# Fitting a nanobody to 8-oxo-dGTP diphosphatase

The surface this nanobody covers on 8-oxo-dGTP diphosphatase, from Pseudomonadota, spans loops, strands and helices, mixing nonpolar patches with charged side chains.

Target sequence: MTSPLPAPVPCVGVVCLRGDDVLLIRRGRAPMAGAWSLPGGRMEPGERATEAALRELREETGVEAEITGLIDVVDGIFPEAGRHYVLVDYAARWLSGEPTAGDDALEARFVPLDQVETLVDWDETRRVIRLAVATREG

Starting binder: QVQLVESGGGLVQPGGSLRLSCAASGFTFSKYIMIWVRQAPGKGPEWIAYIGKGRSYIRDDSTKGRFTISRDNAKNTLYLQMTSLKPEDTALYYCARSAEYIPEIIYRGPGTQVTVSS

The two are predicted to dock like this:
């Protein structure tokens, strides 16, 4: 017997680039406290997805950026767990500010792109970062 | 379908050791962050450790130096080596798999009981 899936939860993520560095946060909350991830979170009612992306970036890191494009839309569909989310990943260009971790993060910093493979454990996060870099250059 | 099945729990005396295993199937094991969580009677769940591609983290000062998380991607198996066990380690231990991009536990196993008592 399968349970009905809930409505999708819309989320955003941001690949903010400054030269050859990408902005990452180190999680402070369970699960997976201590893991490196992209800034992001759930959209709030009434927000455009780009507004949510920039709001999450400011809240988690204090950095100002401009959205440069859509990278990908990732579906998380888990019928057995009763979970459904959609993640909209944006590329952004750093404008100003030095990263300062928000209340829920242990760290926020620009990480050299060549360190992403060793710092980031999620394959999808690494993939999205690579796409953002490739699109900027191409 | 994702399946996670824990084993290796049991009754052990204080100071003893146990090695818990979590057999995984239904997904590409090596791609996912895997997590050990415990839940003592009457308490909320307490995450213990996670392991990703090449990094691991053990959360709690009370378990540092005593617990080690590892994985064998060829066998689709997650492990928790526990030593110097104490009565306060008594709990249901279960493994879990993370979601992508979202810090949520999406799948978990039924757990294996660890009881530390004289």
């Amino acid at each position: 017997m399968t349970s009905p899936l809930p409505a999708p939860v819309p989320c955003v993520g941001v690949v903010c680039l400054r030269g050859d560095d990408v902005l990452l946060i180190r999680r402070g909350r369970a699960p997976m406290a201590g893991a490196w991830s992209l800034p992001g979170g759930r959209m709030e009612p009434g927000e455009r997805a780009t507004e949510a992306a920039l709001r999450e970036l400011r809240e988690e890191t204090g950095v100002e950026a401009e959205i440069t494009g859509l990278i990908d839309v990732v579906d998380g569909i888990f019928p057995e767990a009763g979970r459904h989310y959609v993640l909209v990943d944006y590329a952004a260009r750093w404008l100003s500010g030095e990263p300062t971790a928000g209340d829920d993060a242990l760290e926020a910093r620009f990480v050299p792109l060549d360190q992403v493979e060793t710092l980031v454990d999620w394959d999808e996060t690494r993939r999205v970062i690579r796409l953002a870099v490739a699109t900027r250059e191409g | 379908q994702v399946q996670l099945v824990e084993s290796g729990g049991g009754l052990v005396q204080p100071g003893g050791s146990l090695r818990l295993s979590c057999a995984a199937s239904g997904f590409t094991f090596s791609k996912y962050i895997m997590i050990w969580v415990r839940q003592a009677p009457g308490k909320g769940p307490e995450w213990i450790a996670y392991i990703g591609k090449g990094r691991s983290y053990i959360r709690d000062d009370s378990t540092k130096g005593r617990f080690t998380i590892s994985r064998d991607n060829a066998k689709n198996t997650l492990y928790l080596q526990m030593t110097s066990l104490k009565p306060e380690d008594t709990a249901l231990y279960y493994c879990a798999r993370s979601a992508e991009y979202i810090p949520e536990i999406i799948y978990r196993g039924p757990g294996t009981q660890v009881t530390v008592s004289s």

Every structure and outcome here is predicted by a model, not measured in an experiment. Numbering runs sequentially along each chain, without an antibody scheme. Each trial makes swaps in the parent sequence, the best binder so far.

## Trial 1: K53Q and P103H

The backbone of K53, in CDR2, hydrogen-bonds to target D121, while CDR3's P103 rests against target R27. True or false: K53Q with P103H lowers predicted affinity.

True. The variant cannot be placed reliably, so contacts implicate neither swap.

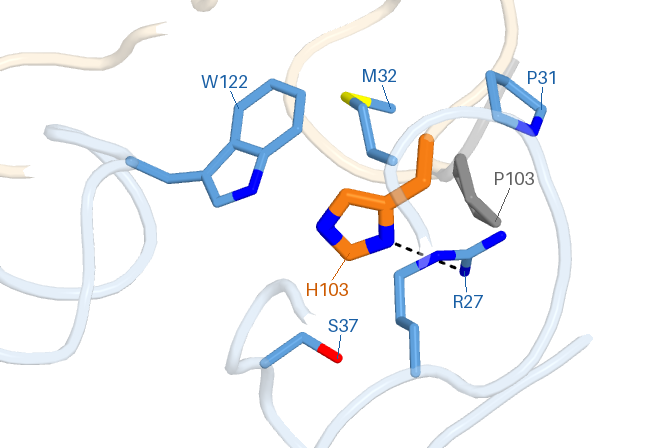
P103H near target R27, M32 and W122, with the old side chain gray, the new orange and target residues blue. In every panel, a dashed line is a polar contact in that particular model; only those that persist from model to model count as bonds in the text.

## Trial 2: S98R

CDR3's S98 lies against target M32. How does S98R compare with the parent sequence?

Its predicted affinity falls far short. No dependable pose emerges; arginine is probably too long and charged for this nonpolar spot.

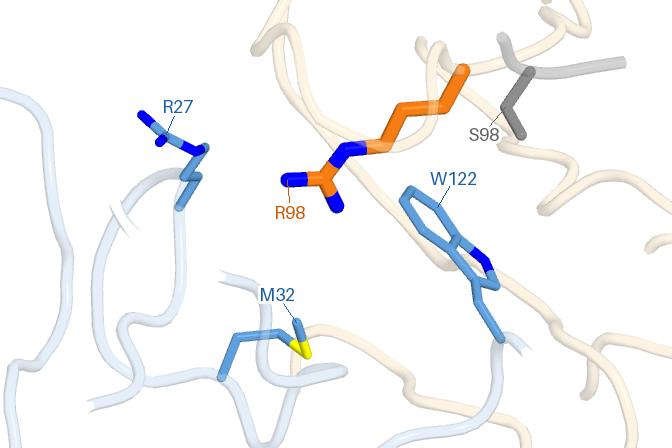
S98R near target R27, M32 and W122.

## Trial 3: G52K

CDR2's G52 grazes target D121. Would G52K hurt the binder's grip?

Yes, predicted binding weakens greatly. The pose is uncertain, but there may be no room for lysine, despite the nearby acid.

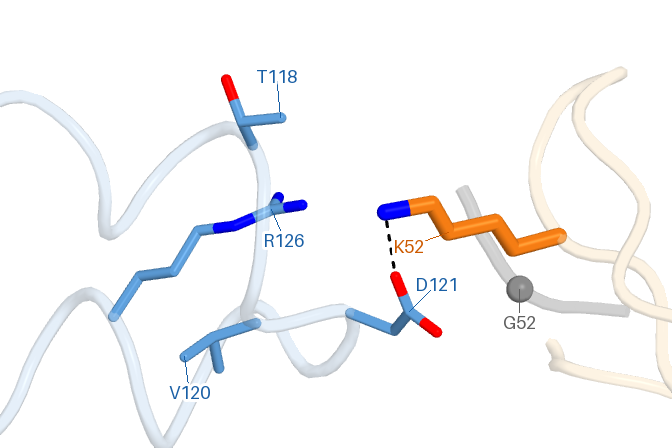
G52K near target T118, D121 and R126.

## Trial 4: K53Q, Y101P and P103G

K53 bonds to target D121, CDR3's Y101 covers target V74, L87 and E124, and P103 meets target R27. Do K53Q, Y101P and P103G make a stronger or weaker binder?

Weaker, by prediction. No clear pose forms. Relocating proline and adding flexible glycine could disturb CDR3's shape.

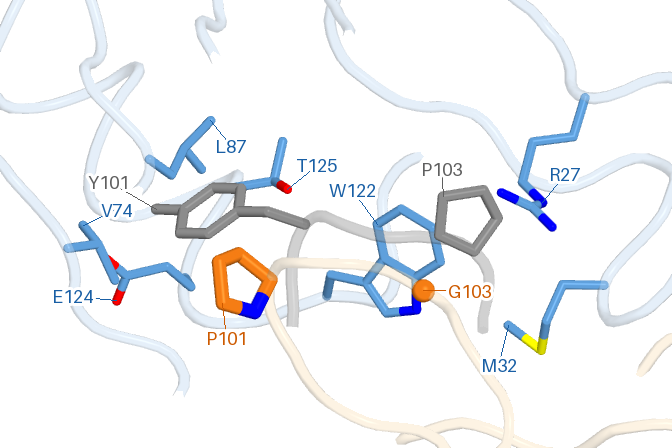
Y101P and P103G near target R27, V74 and L87.

## Trial 5: K53Q, Y101K and I102T

K53 meets target D121, Y101 touches target L87, and CDR3's I102 leans on target Y85. Do K53Q, Y101K and I102T improve binding?

No, a large regression is predicted. Placement is unreliable, though giving up nonpolar packing in CDR3 may contribute.

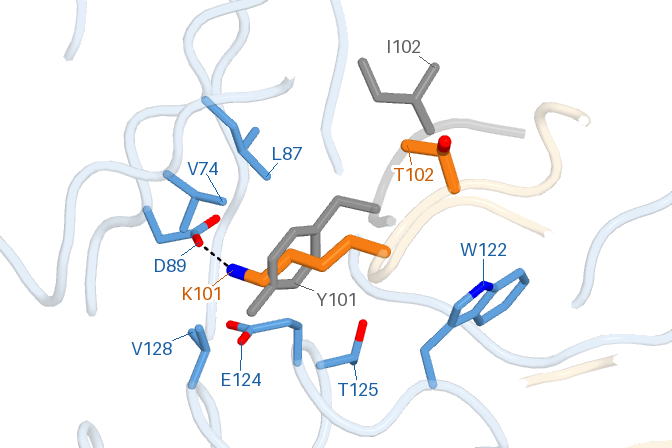
Y101K and I102T near target V74, L87 and D89.

## Trial 6: K53Q, I102T and P103F

K53, I102 and P103 contact target D121, Y85 and R27, respectively. Could K53Q, I102T and P103F tighten the hold?

No, the modelled hold loosens. Without a trustworthy pose, lost packing at 102 and crowding at 103 remain guesses.

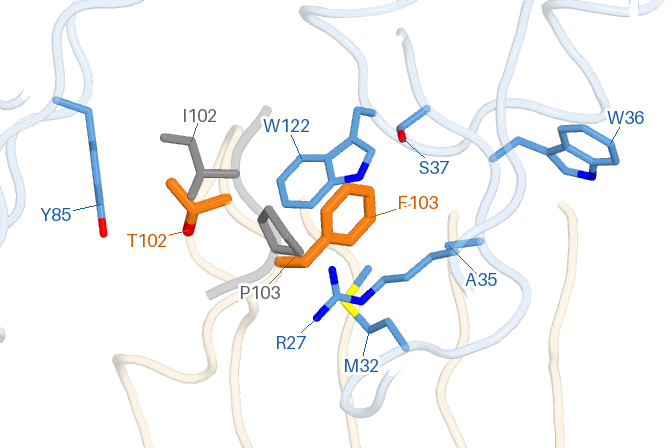
P103F and I102T near target R27, M32 and Y85.

## Trial 7: Y50I and R55G

In CDR2, Y50 lies against target M32 and A35, bonding to the latter's backbone, while R55 skims target T118 and D121. True or false: Y50I with R55G reduces predicted binding.

True, and sharply. The pose is unresolved. Isoleucine lacks tyrosine's hydroxyl and glycine may loosen the loop, so either could matter.

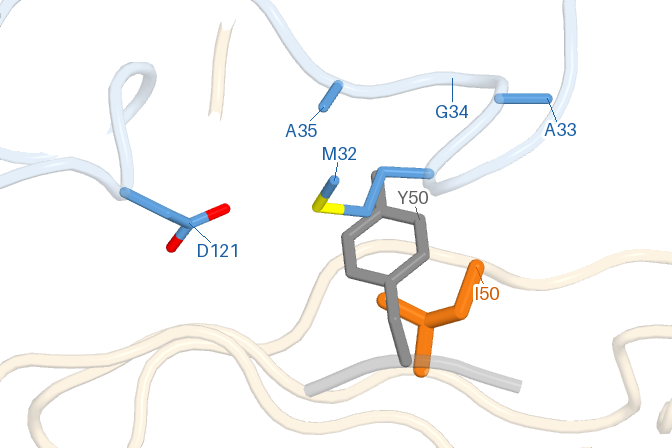
Y50I, laid onto the earlier design's pose, near target M32, A33 and A35.

## Trial 8: I33V, Y101R and P103N

CDR1's I33 touches target M32, D121 and W122; Y101 covers target V74, L87 and E124; P103 meets target R27. How does a variant with I33V, Y101R and P103N compare?

It outperforms the parent sequence in predicted affinity, and all three swaps carry forward. V33 retains target M32 and W122. R101 keeps target L87 and forms a salt bridge with D89. N103 hydrogen-bonds to the target backbone at R29, A30 and M32. These polar links plausibly help, although no swap is isolated.

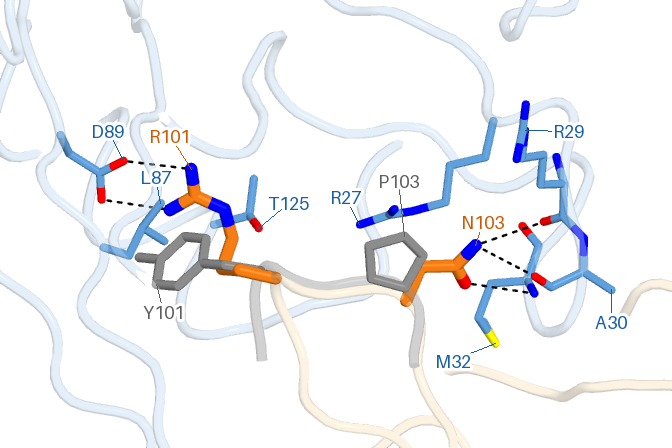
Y101R and P103N near target R29, A30, M32 and D89.

## Trial 9: S98A, E100R and E104L

In CDR3, S98 brushes target M32, E100 bonds to the target backbone at E124 and T125, and E104 pairs with target R42 and R83. Would S98A, E100R and E104L hurt the grip?

Yes, predicted binding drops steeply. No reliable pose remains; removing both acids probably sacrifices their hydrogen bonds and salt bridges.

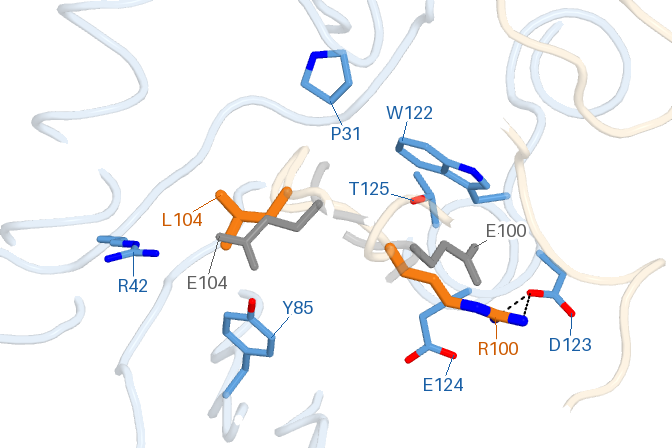
E100R and E104L near target R42, E124 and T125.

## Trial 10: V33N, S98G and R101Y

V33 sits against target M32 and W122, which S98 only grazes, and R101 pairs with target D89. Is binding stronger or weaker with V33N, S98G and R101Y?

Far weaker, in the model. Placement is uncertain, but tyrosine cannot keep the salt bridge, and asparagine may suit the nonpolar patch poorly.

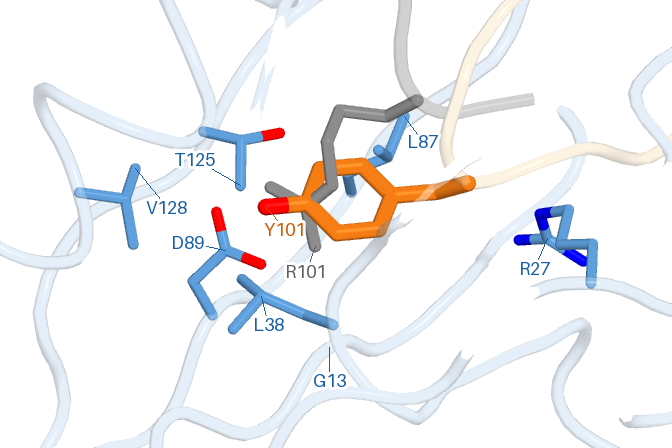
R101Y near target L87, D89 and T125.

## Trial 11: K53Q and N103Q

K53 now forms a salt bridge with target D123, close to positive R126, while N103 bonds to the target backbone at R29, A30 and M32. Is K53Q with N103Q an improvement?

No, predicted binding regresses. Q53 hydrogen-bonds to target R126, while Q103 touches target M32 and W122 but loses the backbone bonds. Its extra carbon probably puts the amide out of position.

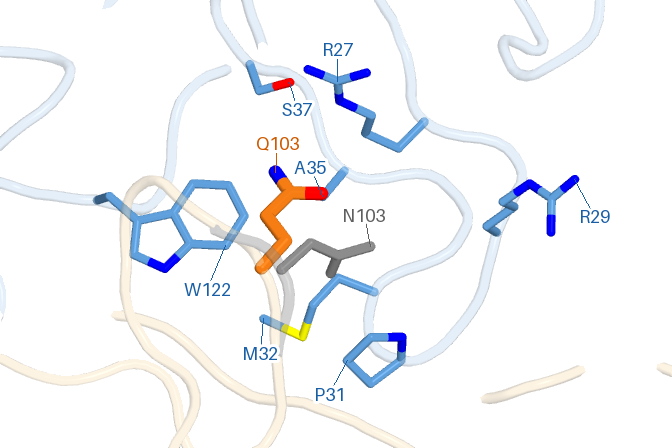
N103Q near target R29, M32 and W122.

## Trial 12: V33I, K53L and R101Y

V33 touches target M32 and W122, while K53 and R101 pair with target D123 and D89. Could V33I, K53L and R101Y give a tighter hold?

No, a looser hold is predicted. I33 and Y101 regain their original contacts and L53 lies against target D121, D123 and R126, but both salt bridges disappear. The added packing apparently does not compensate.

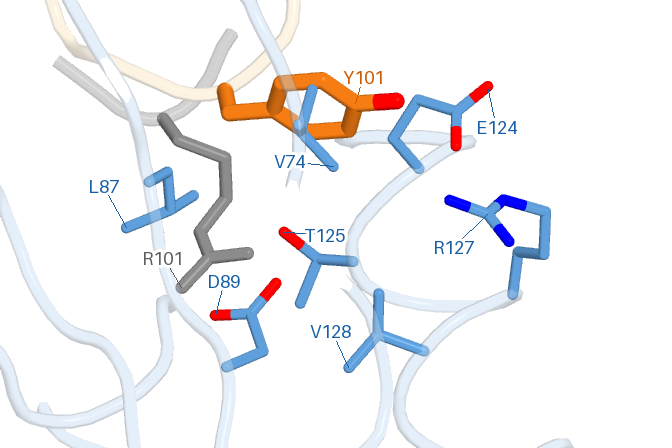
R101Y near target V74, L87 and D89.

## Trial 13: K53Q

K53 bonds to target D121 and pairs with D123, near R126. True or false: with K53Q alone, the binder no longer binds as well.

False; predicted binding is about equal, and the parent sequence stays. Q53 keeps the bond to target D121 and adds one to R126, while binder G54 also bonds to target D121. These bonds and reduced repulsion may offset the lost salt bridge.

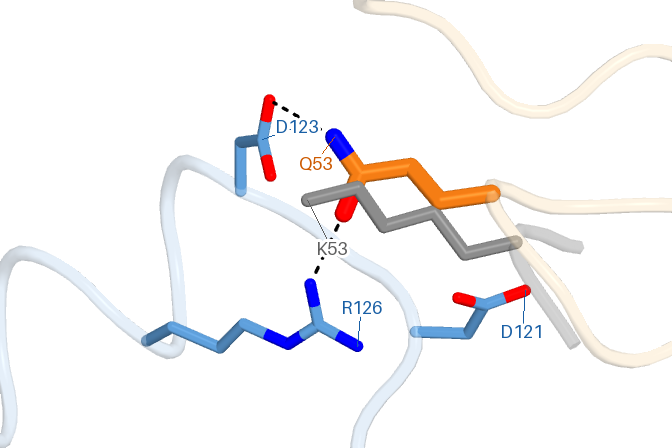
K53Q near target D121, D123 and R126.

## Trial 14: K53Q and S98V

K53 engages target D121 and D123, while S98 scarcely reaches target M32 and W122. How does K53Q with S98V compare with the parent sequence?

Its predicted affinity is far higher, and both swaps are kept. V98 nestles against target P31 and M32, and the backbones of binder Q53, G54 and R55 bond to target D121. Since K53Q alone changes little, valine filling a nonpolar gap is the likely driver, perhaps in concert with glutamine.

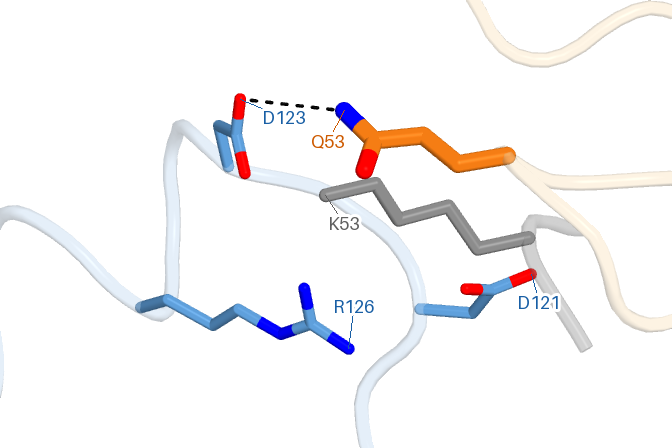
K53Q near target D121, D123 and R126.

## Trial 15: E100T and E104Q

E100 hydrogen-bonds to target W122 and T125, and E104 pairs with target R42 and R83. Would E100T with E104Q hurt the grip?

No, binding is expected to hold steady, and the parent sequence stays. T100 hydrogen-bonds to target W122 and E124, and Q104 to target R83. Neutral polar groups apparently can stand in for these acids.

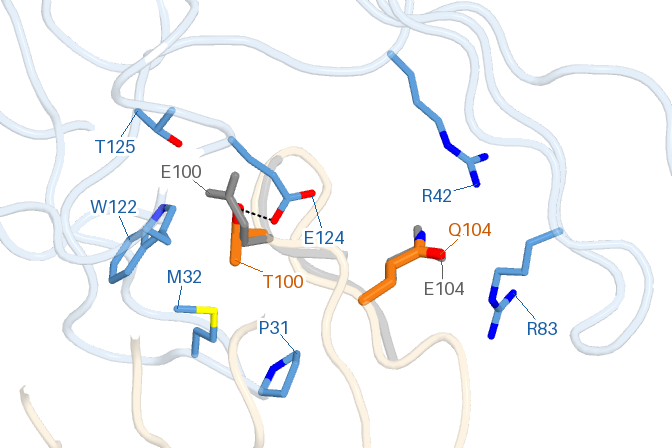
E100T and E104Q near target R83, W122 and E124.

## Trial 16: A99D

CDR3's A99 makes glancing contact with target Y85. Is A99D a stronger or weaker binder?

Stronger, by prediction, so the swap is kept. D99 presses against target Y85 and hydrogen-bonds to it, probably because its carboxylate suits the tyrosine hydroxyl. The backbone of binder I105 also gains a bond to target R83.

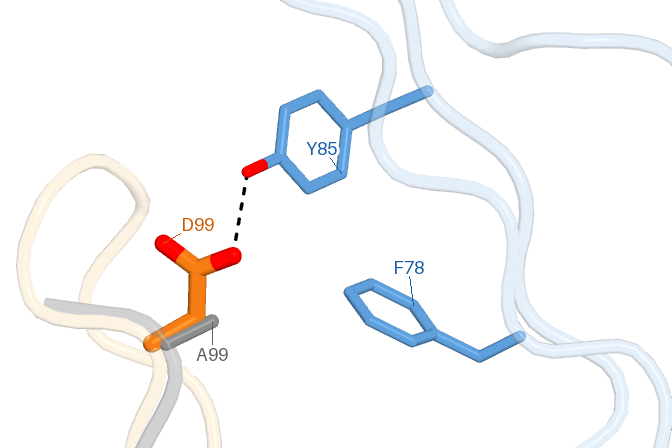
A99D near target F78 and Y85.

## Trial 17: V33F, E100T and I105W

V33 touches target M32 and W122, E100 bonds to target E124 and T125, and CDR3's I105 meets target P31 and R83. Do V33F, E100T and I105W improve binding?

No, the predicted regression is large. T100 loses the bonds to target E124 and T125, and W105 the bond to target R83. Because E100T is tolerated in trial 15, the bulky aromatics are likelier causes, though neither is tested alone.

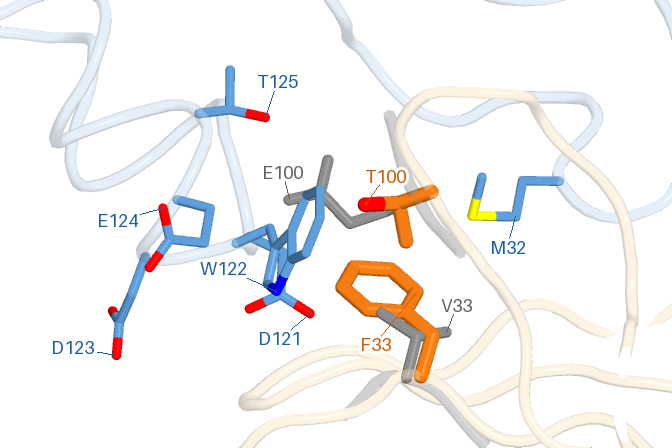
E100T and V33F near target M32, W122 and T125.

## What this target wants from a binder

The best design comes from trial 16 and is predicted to bind far better than the start. It carries I33V, K53Q, S98V, A99D, Y101R and P103N.

Final binder: QVQLVESGGGLVQPGGSLRLSCAASGFTFSKYVMIWVRQAPGKGPEWIAYIGQGRSYIRDDSTKGRFTISRDNAKNTLYLQMTSLKPEDTALYYCARVDERINEIIYRGPGTQVTVSS

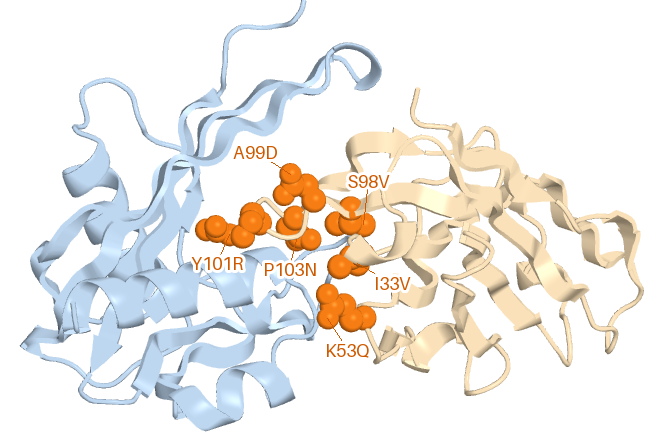
The final complex, with the target pale blue, the binder pale orange and changed side chains as orange spheres.

The predictions favor compact nonpolar side chains at binder positions 33 and 98, against the target patch of P31, M32 and W122. Around it, they favor well-matched polar groups: D99 for target Y85, R101 for target D89, and N103 and Y50 for the target's backbone. CDR2 holds target D121 largely through its own backbone, with lysine or glutamine tolerated at 53. Positions 100 and 104 accept acids or neutral hydrogen-bonding groups, while binder I102, I106 and Y107 cover the target's aromatic Y85 and F78.

The predictions disfavor lysine at 52 and arginine at 98. Combined swaps also argue, less directly, against bulky aromatics at 33 and 105, a longer amide at 103, replacing Y50, and pairing arginine at 100 with leucine at 104.